Interviewer: The target is an IgE-binding protein from Eurotiales, with this sequence: MKTFIASLALPLLAAAAPTSQAPAANPSFGVVAIRSGSGIQYASLNAAGQKFYLGGTTTSYCPSETVQNCPPGDQTIIAPGGNALDVEVPGGQQIYVDPTGAVSFTQAHSAAMPQGSIVGEFAYETEGDAAHWTFKGDGLLACPTTDNRYQVFAPIENLKVPSGNKDDCLGFSARAFTYSGSTPAWQYI

The starting minibinder is: MKIEKGDIIEVKIKGKWFKFKVKSVYVPKDQPDALIYSLINLDTDDNEKYNYFLDLDRKGKFYVAIIELKDGKLKVWKKQLKDDEIRKIER

In silico complex, binder last:
């Protein structure tokens, strides 16, 4: 009696559903600002200069000499949970709030941040079909700069904002949109 | 006009009427007099590529917005609607 076991007969290539609109339980995500009637409505979140902005462009780096298949790095995506950027660089990049209230991220290969920085207080929160990136359950602040961008701040008590006047800032809800692609950047800068 | 979850509305975009189902209504936490409606476009099959929104601002003005979820960037298109560019389909 001869029995052949074909271990390779299982088609592991299921008819994969393409991208789905159903939210993952804990996704990576991009952010747009929600403040109806304002100039910042639907403005995309961009990591740049260890800070975050509404407007401008995402700034990233990939050492193509040593990294095979560098990601495009042209979209700012937040990792699951909301407290890190979605990056390939070893050690990742942590999101924090510096003592001025500026939402910030660590340099690659470093955990350095200003003394008194707040960590771990962002969340990905769902309500019905909507999802939001929140700080201690609240929205964020868009503070005008001189370069046609709004810098993103967390609503802390002792803000020090670019204009020198915190009343120039606009409150916004950070609406999260699920990102299901491959890791979008090596590192943000 | 009062719009609620489950309603069917029509919005005029570039001279053509599109039918939408109101999927959800969201009131931003810090903007209690503004409403954001998520929409399903019933006249297309592109709701996996595009997110459709209707905004009602604090002055009672309606805006339609289309957000494309594309690798690399979120692209946004929006337009303020005239009173004769939006209507609710009842009954």
């Amino acid at each position: 009696m001869k029995t052949f076991i074909a271990s390779l007969a299982l088609p592991l290539l299921a008819a994969a559903a393409p991208t789905s609109q159903a939210p993952a339980a804990n996704p990576s995500f991009g952010v747009v600002a929600i403040r109806s009637g304002s100039g910042i409505q639907y403005a995309s979140l961009n990591a740049a200069g260890q800070k975050f902005y509404l407007g401008g462009t995402t700034t990233s780096y990939c050492p193509s000499e040593t990294v095979q298949n560098c990601p495009p790095g042209d979209q700012t995506i937040i990792a699951p949970g909301g407290n890190a950027l979605d990056v390939e660089v070893p050690g990742g990049q942590q999101i924090y709030v510096d003592p001025t209230g500026a939402v910030s991220f660590t340099q690659a290969h470093s955990a350095a941040m200003p003394q008194g920085s707040i960590v771990g207080e962002f969340a990905y929160e769902t309500e019905g079909d909507a999802a939001h990136w929140t700080f201690k359950g609240d929205g964020l602040l868009a503070c005008p700069t001189t370069d046609n961008r709004y810098q993103v701040f967390a609503p802390i008590e002792n803000l020090k904002v670019p204009s020198g006047n915190k009343d120039d800032c606009l409150g916004f809800s950070a609406r999260a949109f699920t990102y299901s692609g491959s890791t979008p950047a090596w590192q943000y800068i | 006009m009062k719009i609620e979850k489950g309603d069917i509305i029509e919005v005029k975009i570039k001279g053509k009427w599109f039918k939408f189902k109101v999927k959800s209504v969201y009131v931003p936490k810090d903007q209690p007099d503004a409403l954001i409606y998520s929409l399903i476009n019933l006249d297309t099959d592109d709701n996996e590529k595009y997110n459709y929104f209707l905004d009602l601002d604090r002055k009672g003005k309606f805006y339609v917005a289309i957000i494309e979820l594309k690798d690399g960037k979120l692209k946004v298109w929006k337009k303020q609607l005239k009173d004769d560019e939006i209507r609710k389909i009842e009954r």

Designer: Every structure and binding outcome here is a prediction, with no measurement behind it.

Interviewer: What is your best estimate for D30→E in the binder: does it strengthen, weaken or preserve binding?

Designer: Preserves it, by this estimate. In its loop, D30 only grazes target G171, F172 and S173. The longer glutamate rests against G171 and F172 and hydrogen-bonds to the target's G139 backbone. That brings no clear gain, so the starting design stays.

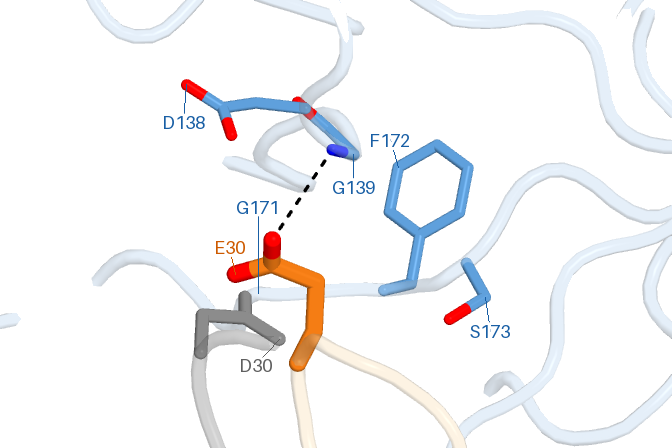
D30→E beside target G139, F172 and S173, with the old side chain gray, the new one orange and target residues blue. Throughout, dashed lines are the polar contacts of just the one model drawn; the text follows the consensus of the predictions, so the two can differ.

Interviewer: I can only afford variants that improve binding. Does V76→L with K78→R qualify?

Designer: It doesn't; predicted binding goes down. On the binder's sixth strand, V76 lies against target Y42 and K78 hydrogen-bonds to the target's Q41 backbone. The variant cannot be placed reliably, so there are no new contacts to explain the loss.

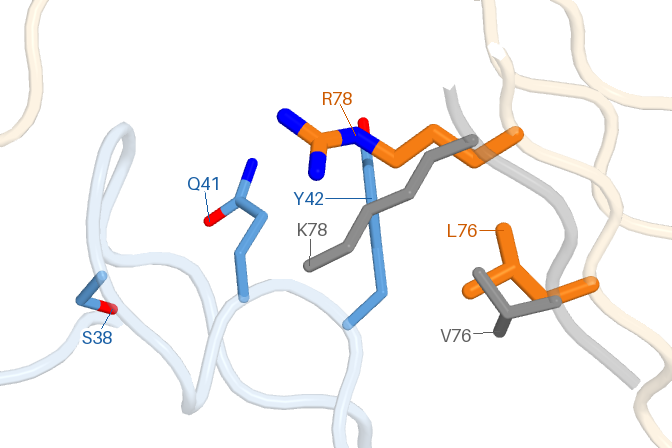
V76→L and K78→R, with target Q41 and Y42.

Interviewer: Against the best design so far, is Y26→W with D30→E tighter or looser?

Designer: Far tighter, as modelled, and both changes are kept. On the second strand, Y26 touches and hydrogen-bonds to target H132. Tryptophan gives up that bond but spreads across target I34, H132 and S173, while binder E30 bonds to target S173 and the G139 backbone. Since D30→E alone makes little difference, the broader ring probably matters, perhaps together with the glutamate.

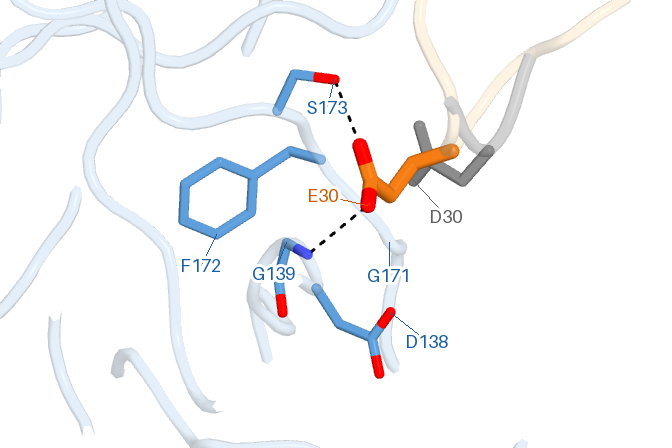
D30→E, with target G139, F172 and S173.

Interviewer: How do you expect E48→D with N51→P to affect binding?

Designer: I expect it to be preserved, so neither is adopted. Both are loop positions: E48 skims target S20, and N51 leans on target F177. Neither replacement holds a steady contact, and binder I67 leaves target Y42, which suggests these contacts contribute little here.

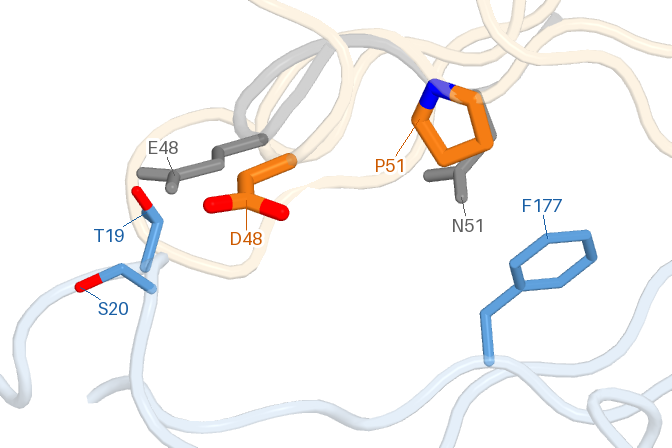
E48→D and N51→P, with target S20 and F177.

Interviewer: Does F53→L earn a place in my budget?

Designer: It does; predicted binding goes up, and L53 is carried forward. On the fourth strand, phenylalanine sits against target R175 and F177, whereas leucine meets target Y42 and F177. Binder S38 gains a hydrogen bond to target R175, though binder K29 loses its bond to target G137. The smaller hydrophobic side chain may fit better between the aromatic rings.

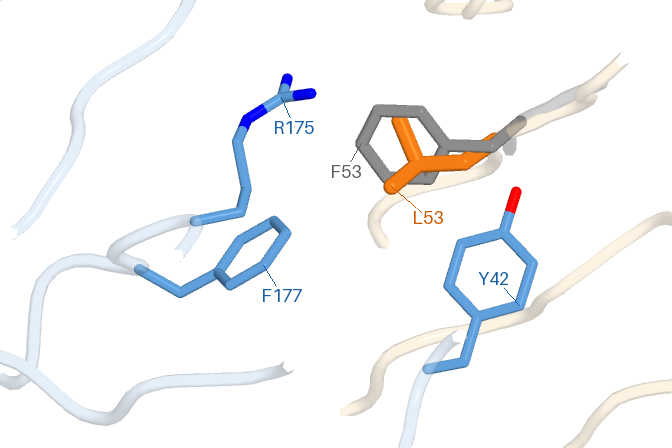
F53→L, with target Y42, R175 and F177.

Interviewer: Is the A65→G variant tighter or looser than that?

Designer: Neither; computed affinity is about the same, and A65 stays. This fifth-strand alanine touches target Y42, which glycine hardly reaches. Its methyl group seems to add little.

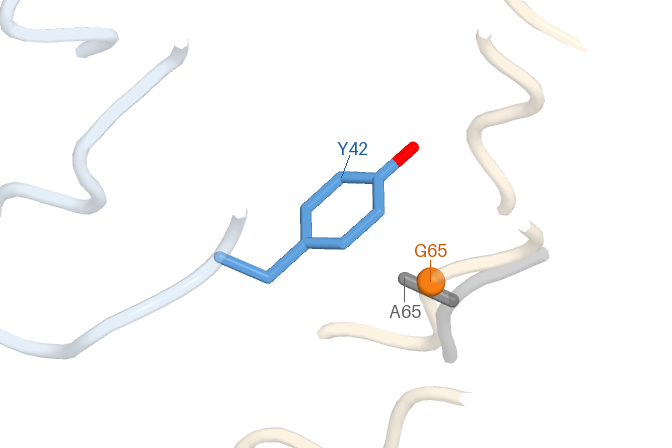
A65→G, with target Y42.

Interviewer: What is your estimate for S24→D with W26→K?

Designer: Binding weakens, by this estimate. On the second strand, S24 hydrogen-bonds to target D129, and aspartate instead puts a negative charge beside that acid. Lysine loses the tryptophan's contacts with target I34, H132 and S173, and only brushes target E127. Repulsion and lost packing could both contribute.

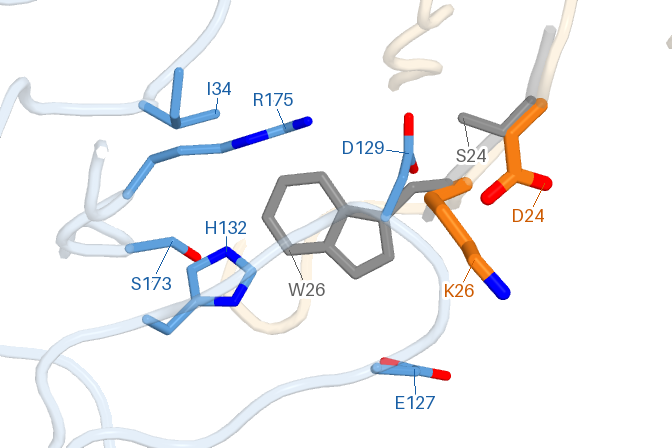
S24→D and W26→K, with target I34, E127, D129 and H132.

Interviewer: Would S24→N with Q31→Y qualify as an improvement?

Designer: No; predicted binding falls sharply. Binder N24 keeps the hydrogen bond to target D129. In the loop, Q31 lies along target R35 and S36 and bonds to the S36 backbone, but tyrosine retains only R35. Bonds from binder S38 to target R175 and binder D57 to target S36 also disappear. I suspect the bulky ring, though the changes are not separated.

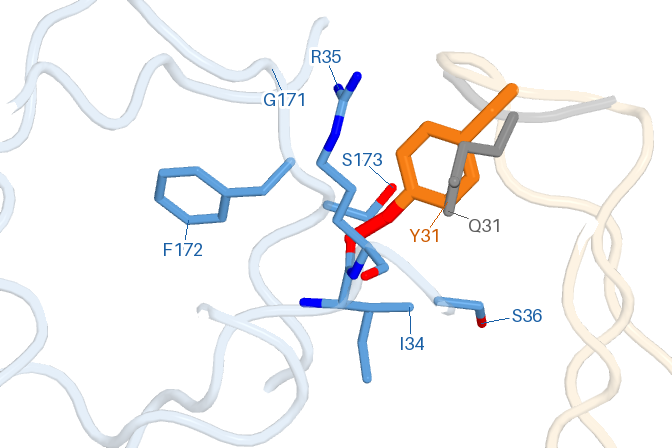
Q31→Y, with target I34, R35 and S36.

Interviewer: Does V76→I bind more tightly or more loosely than the best design so far?

Designer: Neither, in the prediction, so valine remains. V76 now sits at the edge of contact with target V32, Y42 and S44. Isoleucine's extra carbon lets it settle against Y42, without evident benefit.

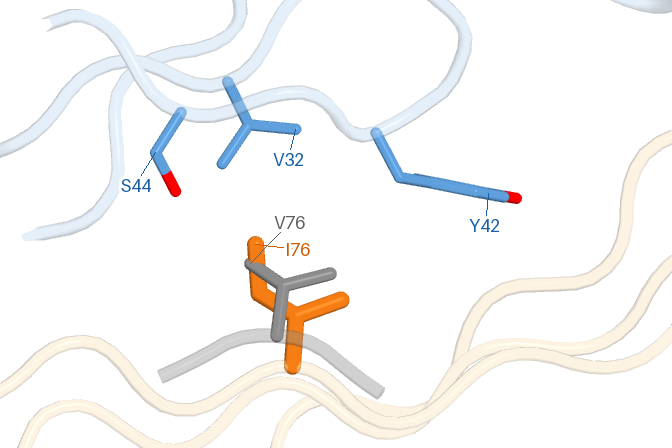
V76→I, with target V32, Y42 and S44.

Interviewer: Would G72→W with L74→T strengthen, weaken or preserve binding?

Designer: Weaken it greatly, by this estimate. In this binder loop, G72 lightly touches target Q75 and Y179, and L74 rests on target G30. The variant docks differently, with tryptophan against target L141, P155 and I156, and T74 bonding to the backbones of target G139 and F172. The original arrangement may not accommodate these side chains.

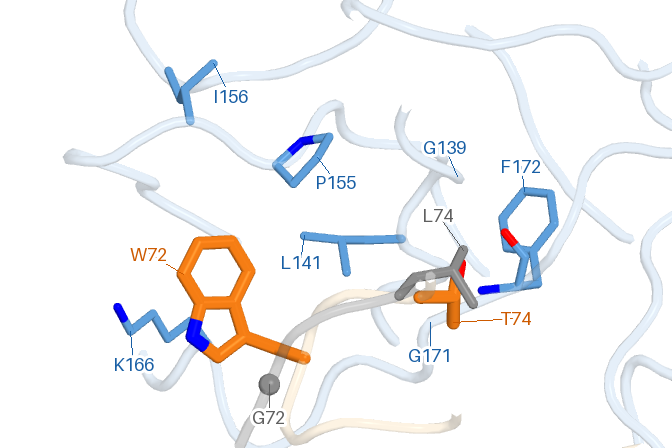
G72→W and L74→T, with the old binder laid onto the new pose near target G139, L141, P155, I156 and F172.

Interviewer: Is L56→K worth funding for better binding?

Designer: It isn't; predicted binding is flat. L56, on the fourth strand, scarcely meets target S36. K56 hydrogen-bonds to it through the backbone, but neighbouring binder D57 loses its own such bond, so this may be an even trade.

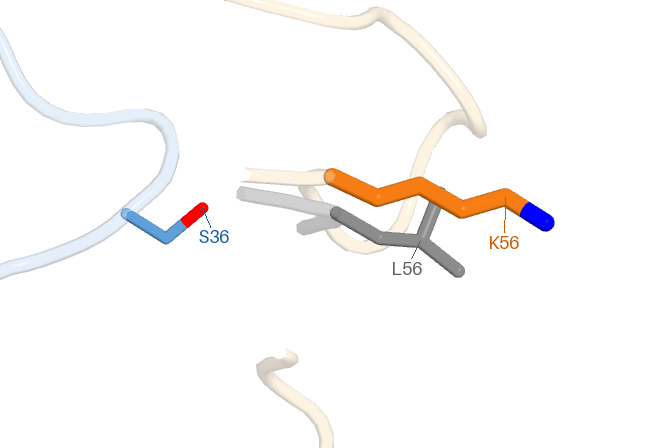
L56→K, with target S36.

Interviewer: Is K29→Q tighter or looser?

Designer: Neither; modelled affinity roughly matches the best design so far, which keeps K29. The loop lysine's salt bridge to target D138 becomes a hydrogen bond from glutamine, so a neutral polar partner appears sufficient.

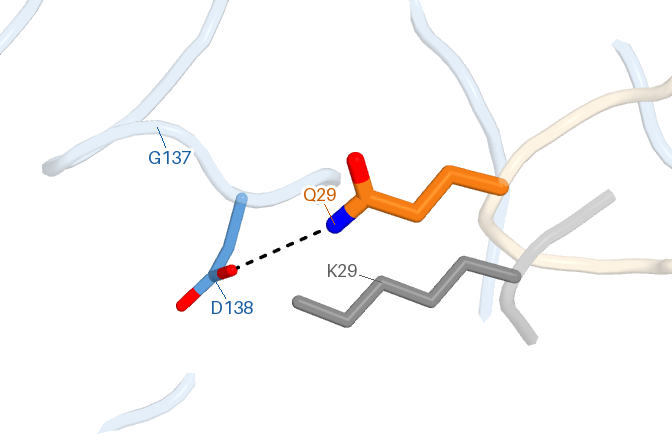
K29→Q, with target G137 and D138.

Interviewer: What do you estimate for S38→N with N51→P?

Designer: Binding strengthens, by this estimate, and both are kept. On the third strand, N38 preserves serine's hydrogen bond to target R175 and adds contact with target D129. Proline lies against target F177, as N51 does. The added contact may explain the gain, but N51→P has appeared only in pairs, so its share is unknown.

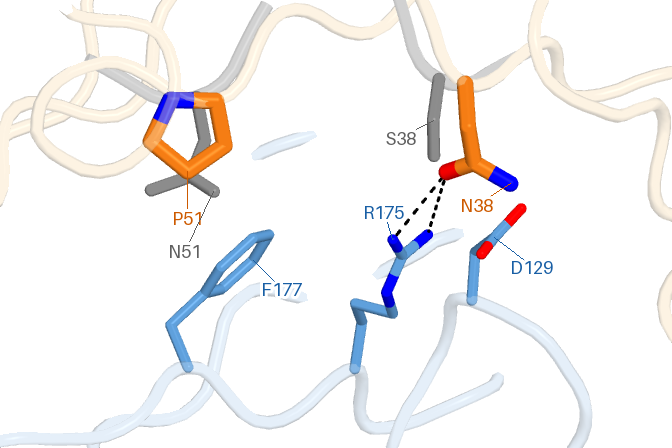
S38→N and N51→P, with target D129, R175 and F177.

Interviewer: Does Q31→S make the budget?

Designer: It doesn't; computed binding goes down. Glutamine fits against target R35 and S36 and bonds to the S36 backbone, while serine hardly reaches either. Nearby, binder K29 loses its bond to target G137. Serine is probably too short to support this loop as well.

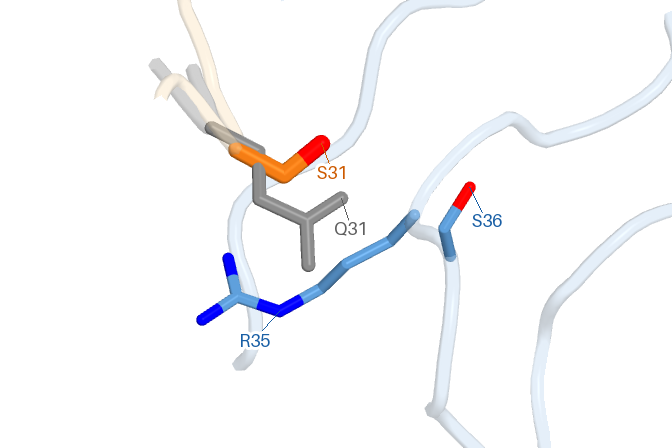
Q31→S, with target R35 and S36.

Interviewer: Relative to the best design so far, is E30→D with V76→I tighter or looser?

Designer: Far looser, as predicted. Aspartate loses glutamate's hydrogen bonds to target G139 and S173 and is left with glancing contact. Isoleucine keeps valine's contact with target V32 and adds target S44. Since V76→I alone is neutral in an earlier design, the shorter acid is the likelier cause. D30→E is also neutral at the start, so glutamate's value seems to depend on its surroundings, possibly binder W26.

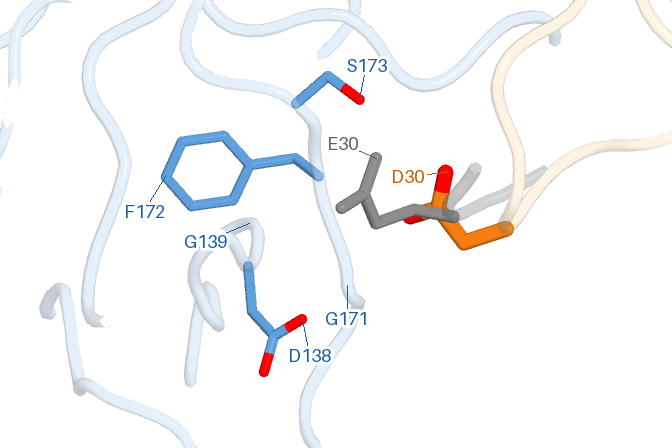
E30→D, with target G139, F172 and S173.

Interviewer: What would you expect from Q31→S with N38→R?

Designer: Much weaker binding, by this estimate. Serine keeps the bond to the target's S36 backbone but lacks glutamine's packing along R35 and S36. Arginine still touches target D129, yet replaces the hydrogen bond to target R175 with a nearby like charge. Binder E30 also loses its hold on target G139. The drop exceeds that of Q31→S alone, suggesting that arginine adds a penalty through repulsion.

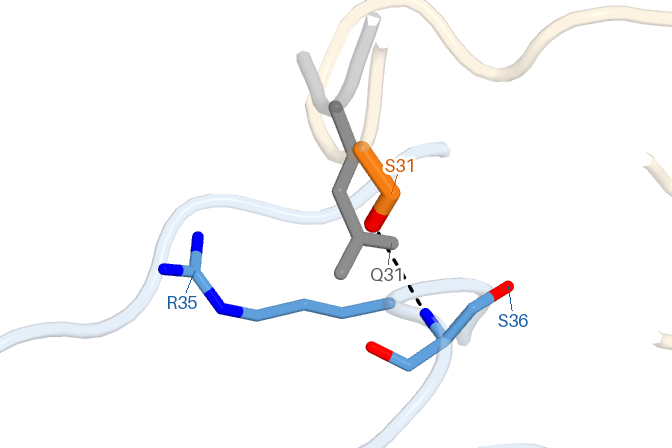
Q31→S, shown with target R35 and S36.

Interviewer: Which design comes out best overall?

Designer: The one carrying Y26→W, D30→E, S38→N, N51→P and F53→L. It is predicted to bind far better than the start, with a confidently modelled interface. Its sequence is: MKIEKGDIIEVKIKGKWFKFKVKSVWVPKEQPDALIYNLINLDTDDNEKYPYLLDLDRKGKFYVAIIELKDGKLKVWKKQLKDDEIRKIER

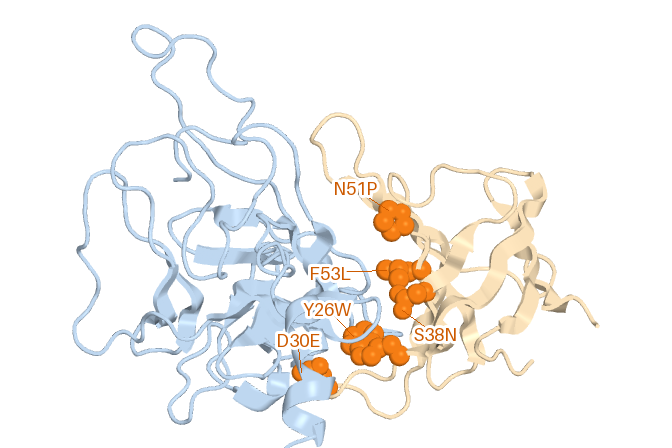
The whole final complex, with the target pale blue, the binder pale orange and side chains that differ from the start as orange spheres.

Interviewer: So what does this target want from a binder?

Designer: The predictions favor a broad aromatic ring at binder position 26, covering target I34, H132 and S173. In the following loop they favor polar side chains with reach: glutamate at 30 for target G139 and S173, and glutamine at 31 for target R35 and S36.

Near target D129 and R175, they favor neutral hydrogen-bonding residues, serine at binder position 24 and asparagine at 38, with binder K23 supplying a salt bridge to D129. The target's Y42 and F177 take compact nonpolar partners: binder L53 on the tyrosine, and binder P51 and I67 on the phenylalanine. Binder D55 bonds to target S36, Q41 and Y42, though no variant tests it.

Binder positions 29, 56, 65 and 76 each tolerate the single change tried. The predictions argue against shortening Q31 and, on the less direct evidence of paired changes, against shortening E30, putting tyrosine at 31 or lysine at 26, and placing like charges beside target D129 or R175. They also disfavor G72→W with L74→T, and V76→L with K78→R.